User: What surface does the binder cover on this target, a DUF3168 domain-containing protein from Cytobacillus?

Target sequence: MTTLFNAHHLLLSQLVEDEQLSSLVRGVFDYVPEETEFPCVVLSEVVASPQRTKTNKGVQVEFSIEVWNVKTGKSEILNILDCIEALLETKQIAEDAFFISQEINSIEVLRDEETDYYQGKIKLKILMDMEEI

Starting 70-residue minibinder: EIEEIRVRLSEDGKFLIIYFRGEETRIPVSDPDLEEYLEKLIEFALEKGFRFVLGKFPPKELLRKRKRRR

Computed backbone of the complex, before any changes:
């Protein structure tokens, strides 16, 4: 399904191209090299599920967007999450022809107990119609 | 219960590993037809009412590897 890959590509492109986010992080990745610098944004998971719509041919896509840092304070993570939230509230990451809705499902800040570093996680949900023959 | 097809990257990054019904299938990431195969797999999953999950990163390993460099 090209729609899933297009949405993934658009999300990655929107995050990479945003000037404010680029000033806050060392990189945005969907595959992280071993020598990645922090803080960084990672597109870690994409989940596509069938979803009944009025057309009865829909898909729900959930993206996991993670923010990783190597500092014990959480203010930098919060600033990065605020930036991503603002971007996702103004930018549509799916083609208009198939798009039904886009909403942020959750934003979390979690402390990793092994490292004491904070990480952020945003779950972005997109509902789309699909055409079938 | 909704079944899942789950895809992740191998630890060495050379294979996509597909998990379905307790079975693993490995496809080289260098396979020139990989993108087309994945598109068809997603269509199959959605037609059957399965969830399709794609995860490319080891979640917490990145920070652990950085800490252990010392």
């Amino acid at each position: 399904m090209t729609t899933l890959f297009n949405a993934h590509h658009l999300l990655l492109s929107q995050l990479v191209e945003d000037e404010q986010l680029s000033s806050l992080v060392r990189g945005v990745f969907d595959y992280v090299p071993e020598e990645t610098e922090f803080p960084c944004v990672v597109l870690s998971e994409v989940v596509a599920s069938p979803q009944r719509t009025k057309t009865n041919k829909g898909v729900q896509v959930e993206f996991s967007i993670e923010v990783w840092n190597v500092k014990t304070g959480k203010s930098e993570i919060l600033n990065i999450l605020d930036c991503i939230e603002a971007l996702l509230e103004t930018k549509q990451i799916a083609e208009d022809a198939f798009f039904i809705s886009q909403e942020i499902n959750s934003i979390e800040v979690l402390r990793d107990e092994e490292t004491d570093y904070y990480q952020g996680k945003i779950k972005l949900k997109i509902l789309m119609d699909m055409e079938e023959i | 219960e909704i079944e899942e097809i789950r895809v992740r990257l191998s630890e060495d990054g050379k294979f996509l590993i597909i998990y379905f019904r307790g079975e693993e299938t490995r496809i080289p990431v260098s396979d020139p037809d990989l993108e087309e195969y994945l598109e068809k797999l997603i269509e199959f999953a959605l037609e059957k009412g399965f969830r399709f999950v794609l995860g490319k990163f080891p979640p917490k390993e990145l920070l652990r590897k950085r800490k252990r460099r010392r």

Expert: It covers an exposed strand edge around the target's Ser44 to Ala48, the N-terminal helix on one side, and a patch around Phe38 and Trp68 on the other. All structures and binding changes here are computed, not measured.

User: The first round edits the binder with R6Y, L46T, F52W and R66K. Is that predicted to weaken or strengthen binding?

Expert: It weakens it, so the start remains the baseline. Originally, the binder's Arg6 pairs with target Glu45, Leu46 sits against target Ala48 and Val59, and Phe52 and Arg66 hydrogen-bond to the target's backbone. The variant cannot be placed reliably, and no single edit can be blamed.

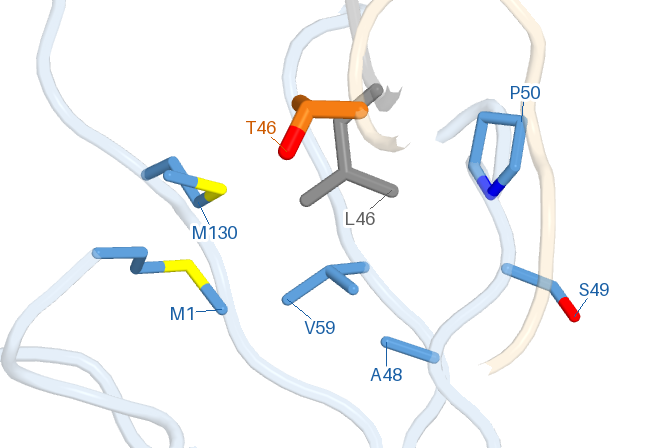
L46T, laid onto the earlier pose near target Ala48, Pro50 and Val59, with the old side chain gray, the new one orange and target residues blue. In every panel, a dashed line is a polar contact in that particular model; only those that persist from model to model count as bonds in the text.

User: Up, down or flat: what is the prediction for K56I?

Expert: Up, and it becomes the baseline. In this binder loop, Lys56 makes a backbone hydrogen bond with target Ser44, whereas Ile56 only grazes Asp30, Tyr31 and Ser44. The binder's second helix also loses polar links, so the contacts don't explain the gain.

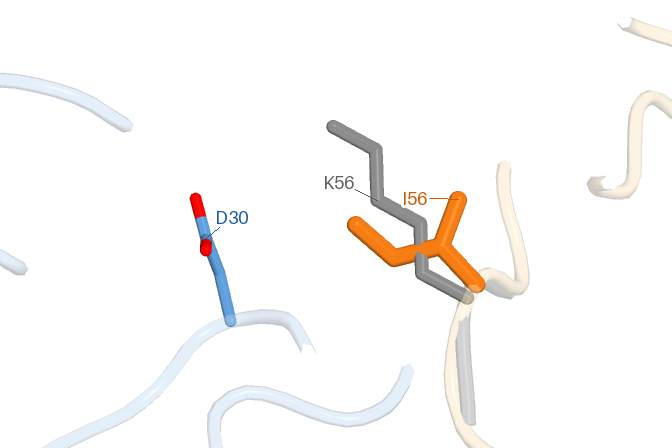
K56I beside target Asp30.

User: Do P59M and L62W improve predicted binding?

Expert: Yes, greatly, and both carry forward. Neither second-helix position holds a steady contact beforehand. Now Met59 lies against target Phe38, Val42 and Trp68, and Trp62 against Val32, Glu34 and Thr36. Together they probably bury more of this largely hydrophobic patch. The binder's Phe57 also gains a backbone bond with target Ser44.

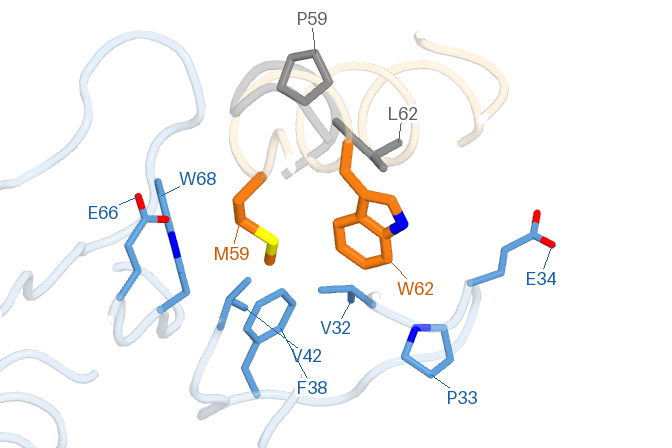
P59M and L62W among target Val32, Glu34, Phe38, Val42 and Trp68.

User: Would E39D, M59Q, L63Y and R69I be expected to weaken or strengthen binding?

Expert: Weaken it sharply, so the baseline stays. Of methionine's partners, Gln59 keeps only target Trp68, and Tyr63 trades leucine's largely aromatic surroundings for a hydrogen bond to target Gln119. Binder position 39 shifts from target Phe5 to Met1 and Thr2, and 69 loses its salt bridge to Glu34. Lost hydrophobic packing is a plausible cause, though no edit is isolated.

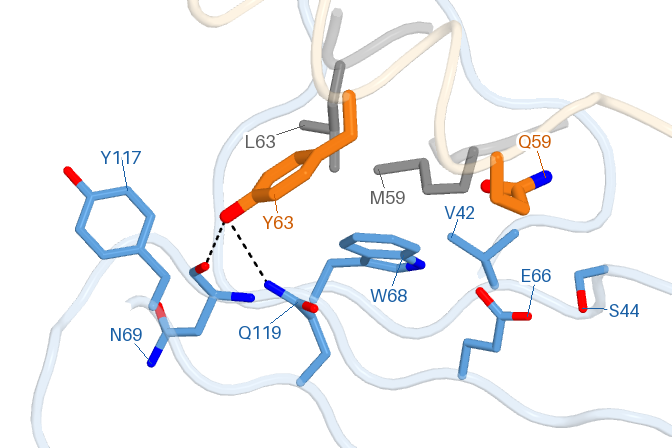
M59Q and L63Y near target Val42, Trp68, Tyr117 and Gln119.

User: With L38I, F50M, L54Y and G55K, does modelled binding go up, down or stay flat?

Expert: Up, giving a new baseline. The binder's Ile38 settles against target Phe5, which leucine only brushes. On the binder's pairing strand, Lys55 forms a salt bridge with target Glu45 as Arg6 loses its own. Tyr54 keeps the backbone bond to target Val46, and position 50 stays peripheral. The credit belongs to the group.

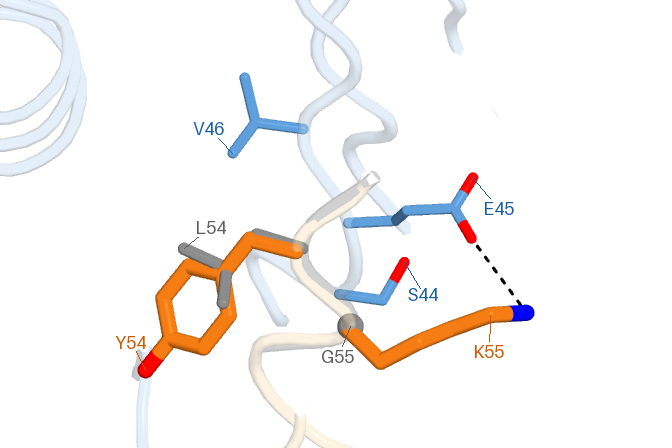
L54Y and G55K along target Ser44, Glu45 and Val46.

User: Are D33G and K40A a predicted improvement?

Expert: No, binding is about the same, and neither is kept. These binder positions, in a loop and the first helix, have no lasting target contact before or after.

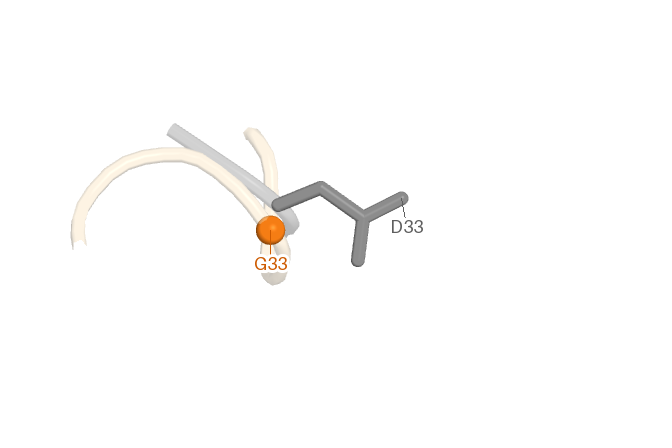
D33G, with no target residue close enough to draw.

User: Do I42Y and R69P weaken or strengthen computed binding?

Expert: They strengthen it and join the baseline. In the first helix, Tyr42 keeps isoleucine's contact with target Leu4 and also reaches Ala48. The binder's Glu39 gains hydrogen bonds to the backbone of target Leu4 and Phe5, while Pro69, in the tail, gives up arginine's salt bridge to Glu34. A better-seated first helix may explain the pair's gain.

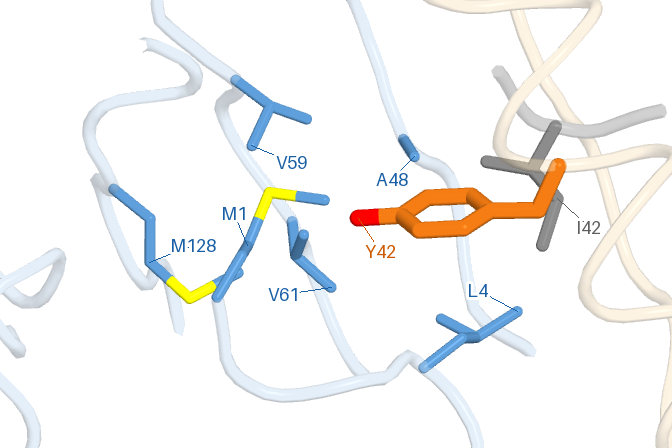
I42Y near target Leu4, Ala48, Val59 and Val61.

User: Is the prediction for E39K up, down or flat?

Expert: Far down, so it is dropped. The binder's Glu39 nestles against target Thr3, Leu4 and Phe5 and bonds to the backbone there, but Lys39 merely skims Met1. The exposed backbone NH groups at a helix's start suit a negatively charged acceptor, which probably explains the cost of lysine.

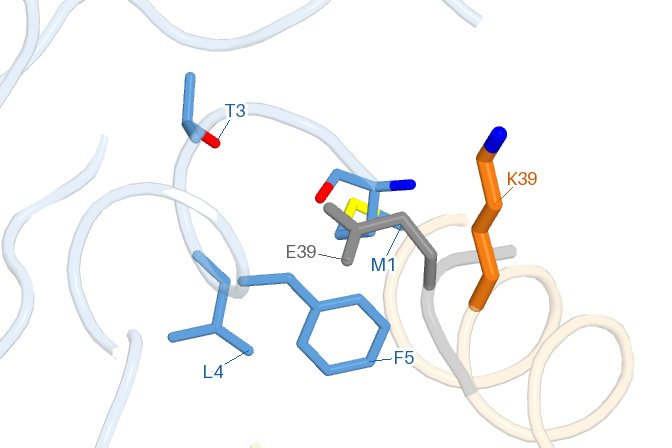
E39K by target Met1, Thr3, Leu4 and Phe5.

User: Does L46E improve binding in the prediction?

Expert: No, it is a regression, and leucine stays. From the first helix, Leu46 touches target Ala48, Val59 and Met130, while Glu46 retains only Met130. A charge is probably unwelcome among these nonpolar side chains.

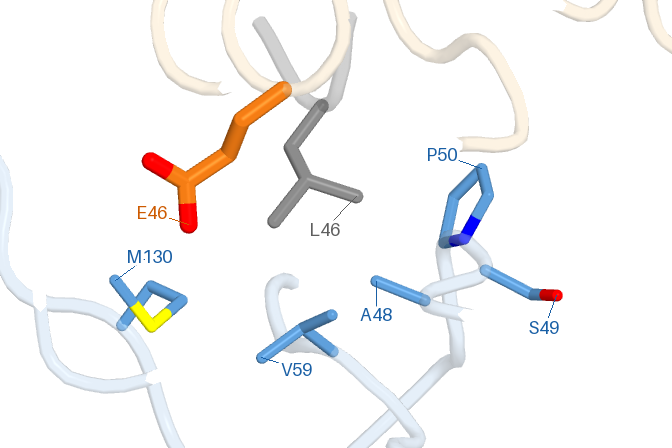
L46E facing target Ala48, Val59 and Met130.

User: Are Y54H and K60Y predicted to weaken or strengthen binding?

Expert: They weaken it greatly and are left behind. His54 keeps the backbone bond to target Val46 but loses tyrosine's contact with Phe5. In the second helix, Tyr60 replaces lysine's salt bridge to target Asp112 with a hydrogen bond to Glu114. Either loss could matter.

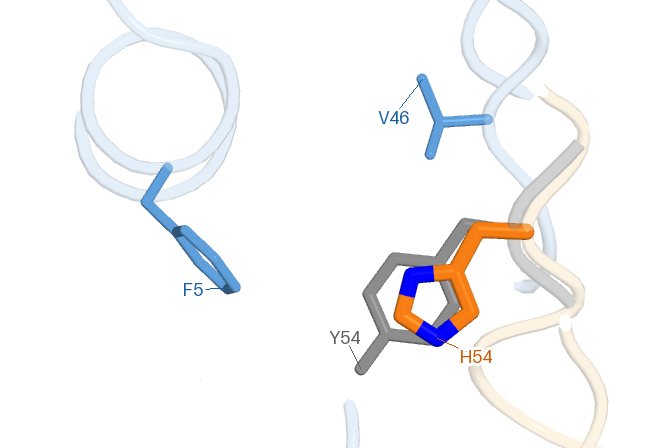
Y54H beside target Phe5 and Val46.

User: Up, down or flat for modelled binding with K40A alone?

Expert: Flat, and the baseline is unchanged. Again, neither lysine nor alanine engages the target from this binder position.

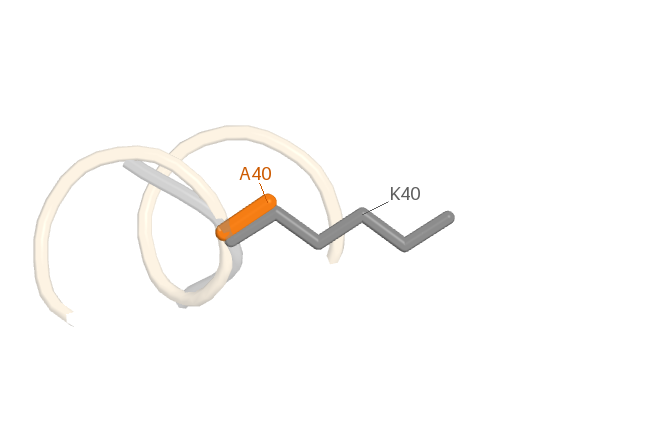
K40A, with no target residue within drawing range.

User: Is E39K with R51M an expected improvement?

Expert: No, it is a large regression and is discarded. Lys39 touches target Phe5 but lacks glutamate's hydrogen bonds, while Met51 on the pairing strand rests against target Ser49 just as arginine does. E39K alone gives a large drop too, so it is the likely cause.

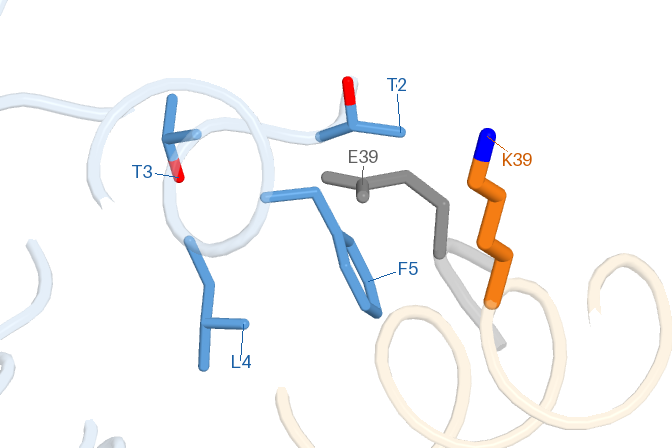
E39K near target Thr2, Thr3, Leu4 and Phe5.

User: Does F57V weaken or strengthen predicted binding?

Expert: It weakens it, so phenylalanine stays. Like Phe57, Val57 reaches from the binder's loop to target Tyr31, Val32 and Val42. It adds Asp30, but the backbone bond to Ser44 goes, as does the binder's Leu9 contact with Tyr31. The smaller side chain may fill this space less well.

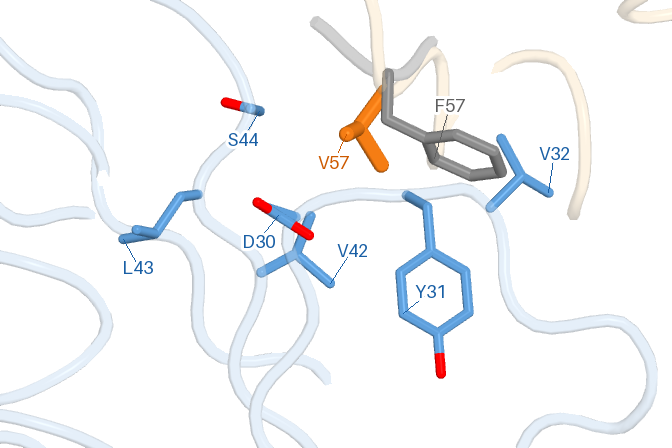
F57V among target Asp30, Tyr31, Val32, Val42 and Ser44.

User: Do L46Y, G49I, M50V and I56N send computed binding up, down or leave it flat?

Expert: Steeply down, and none is kept. In the baseline, Leu46 occupies its nonpolar site, Ile56 lies along target Asp30, Ser44 and Glu45, and loop residues Gly49 and Met50 skim target Pro50. The variant has no dependable pose, so its contacts offer no explanation.

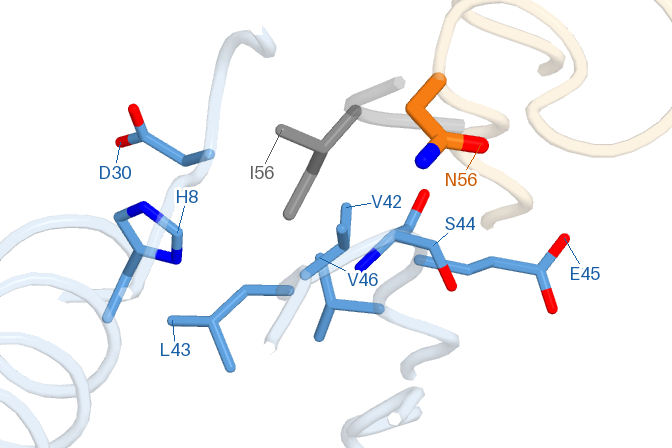
I56N, laid onto the earlier pose near target Asp30, Ser44 and Glu45.

User: Is K60H a predicted improvement?

Expert: No, neither better nor worse, so lysine stays. His60 swaps the salt bridge with target Asp112 for a hydrogen bond and adds contact with Trp68. The salt bridge itself seems replaceable.

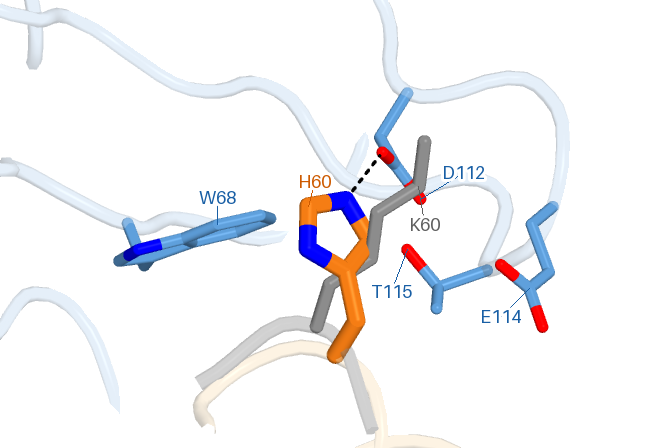
K60H near target Trp68, Asp112 and Glu114.

User: Would R51M with F57V weaken or strengthen modelled binding?

Expert: Weaken it, and the baseline holds. Met51 preserves the contact with target Ser49. Val57 keeps its backbone bond to Ser44 this time, yet the binder's Leu9 again loses target Tyr31. That points to the missing aromatic bulk, more than the hydrogen bond, as valine's problem.

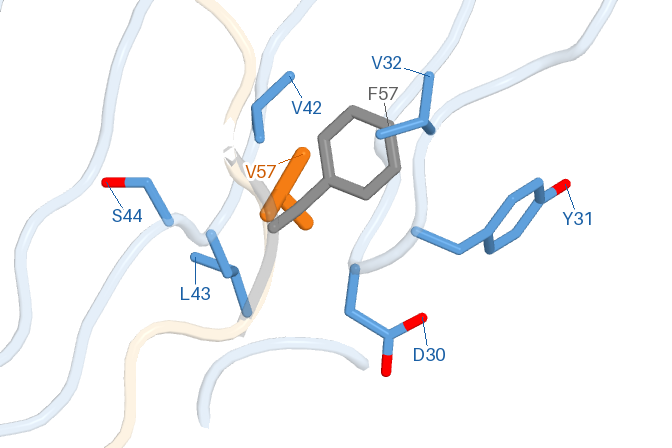
F57V near target Tyr31, Val32, Val42 and Ser44.

User: Which design is best overall?

Expert: The one carrying L38I, I42Y, F50M, L54Y, G55K, K56I, P59M, L62W and R69P. It has a confidently modelled interface and is predicted to bind far better than the start.

Final sequence: EIEEIRVRLSEDGKFLIIYFRGEETRIPVSDPDLEEYIEKLYEFALEKGMRFVYKIFPMKEWLRKRKRPR

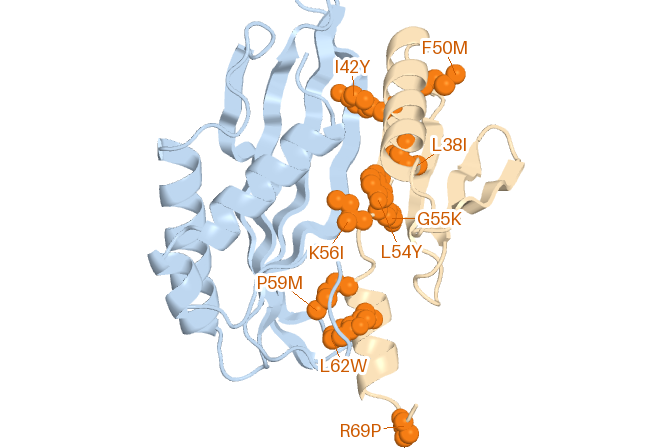
The whole final complex, target pale blue and binder pale orange, with side chains that differ from the start as orange spheres.

User: What does this target want from a binder?

Expert: The predictions favor backbone pairing between binder positions 52 to 57 and target Ser44 to Ala48, with hydrophobic packing on both sides. On one side, they favor Glu39 at the start of the target's helix and Leu46 against Ala48, Val59 and Met130. On the other, they favor an aromatic Phe57 by target Tyr31, and the bulky pair Met59 and Trp62, alongside Leu63, over target Val32, Phe38 and Trp68. The binder's Ile38, Tyr42, Tyr54 and Lys55 fit well but are supported only in combination. Binder position 40 tolerates alanine, and 60 accepts lysine or histidine. The predictions disfavor lysine at 39, glutamate at 46, valine at 57 and, less certainly, more polar side chains at 59 and 63.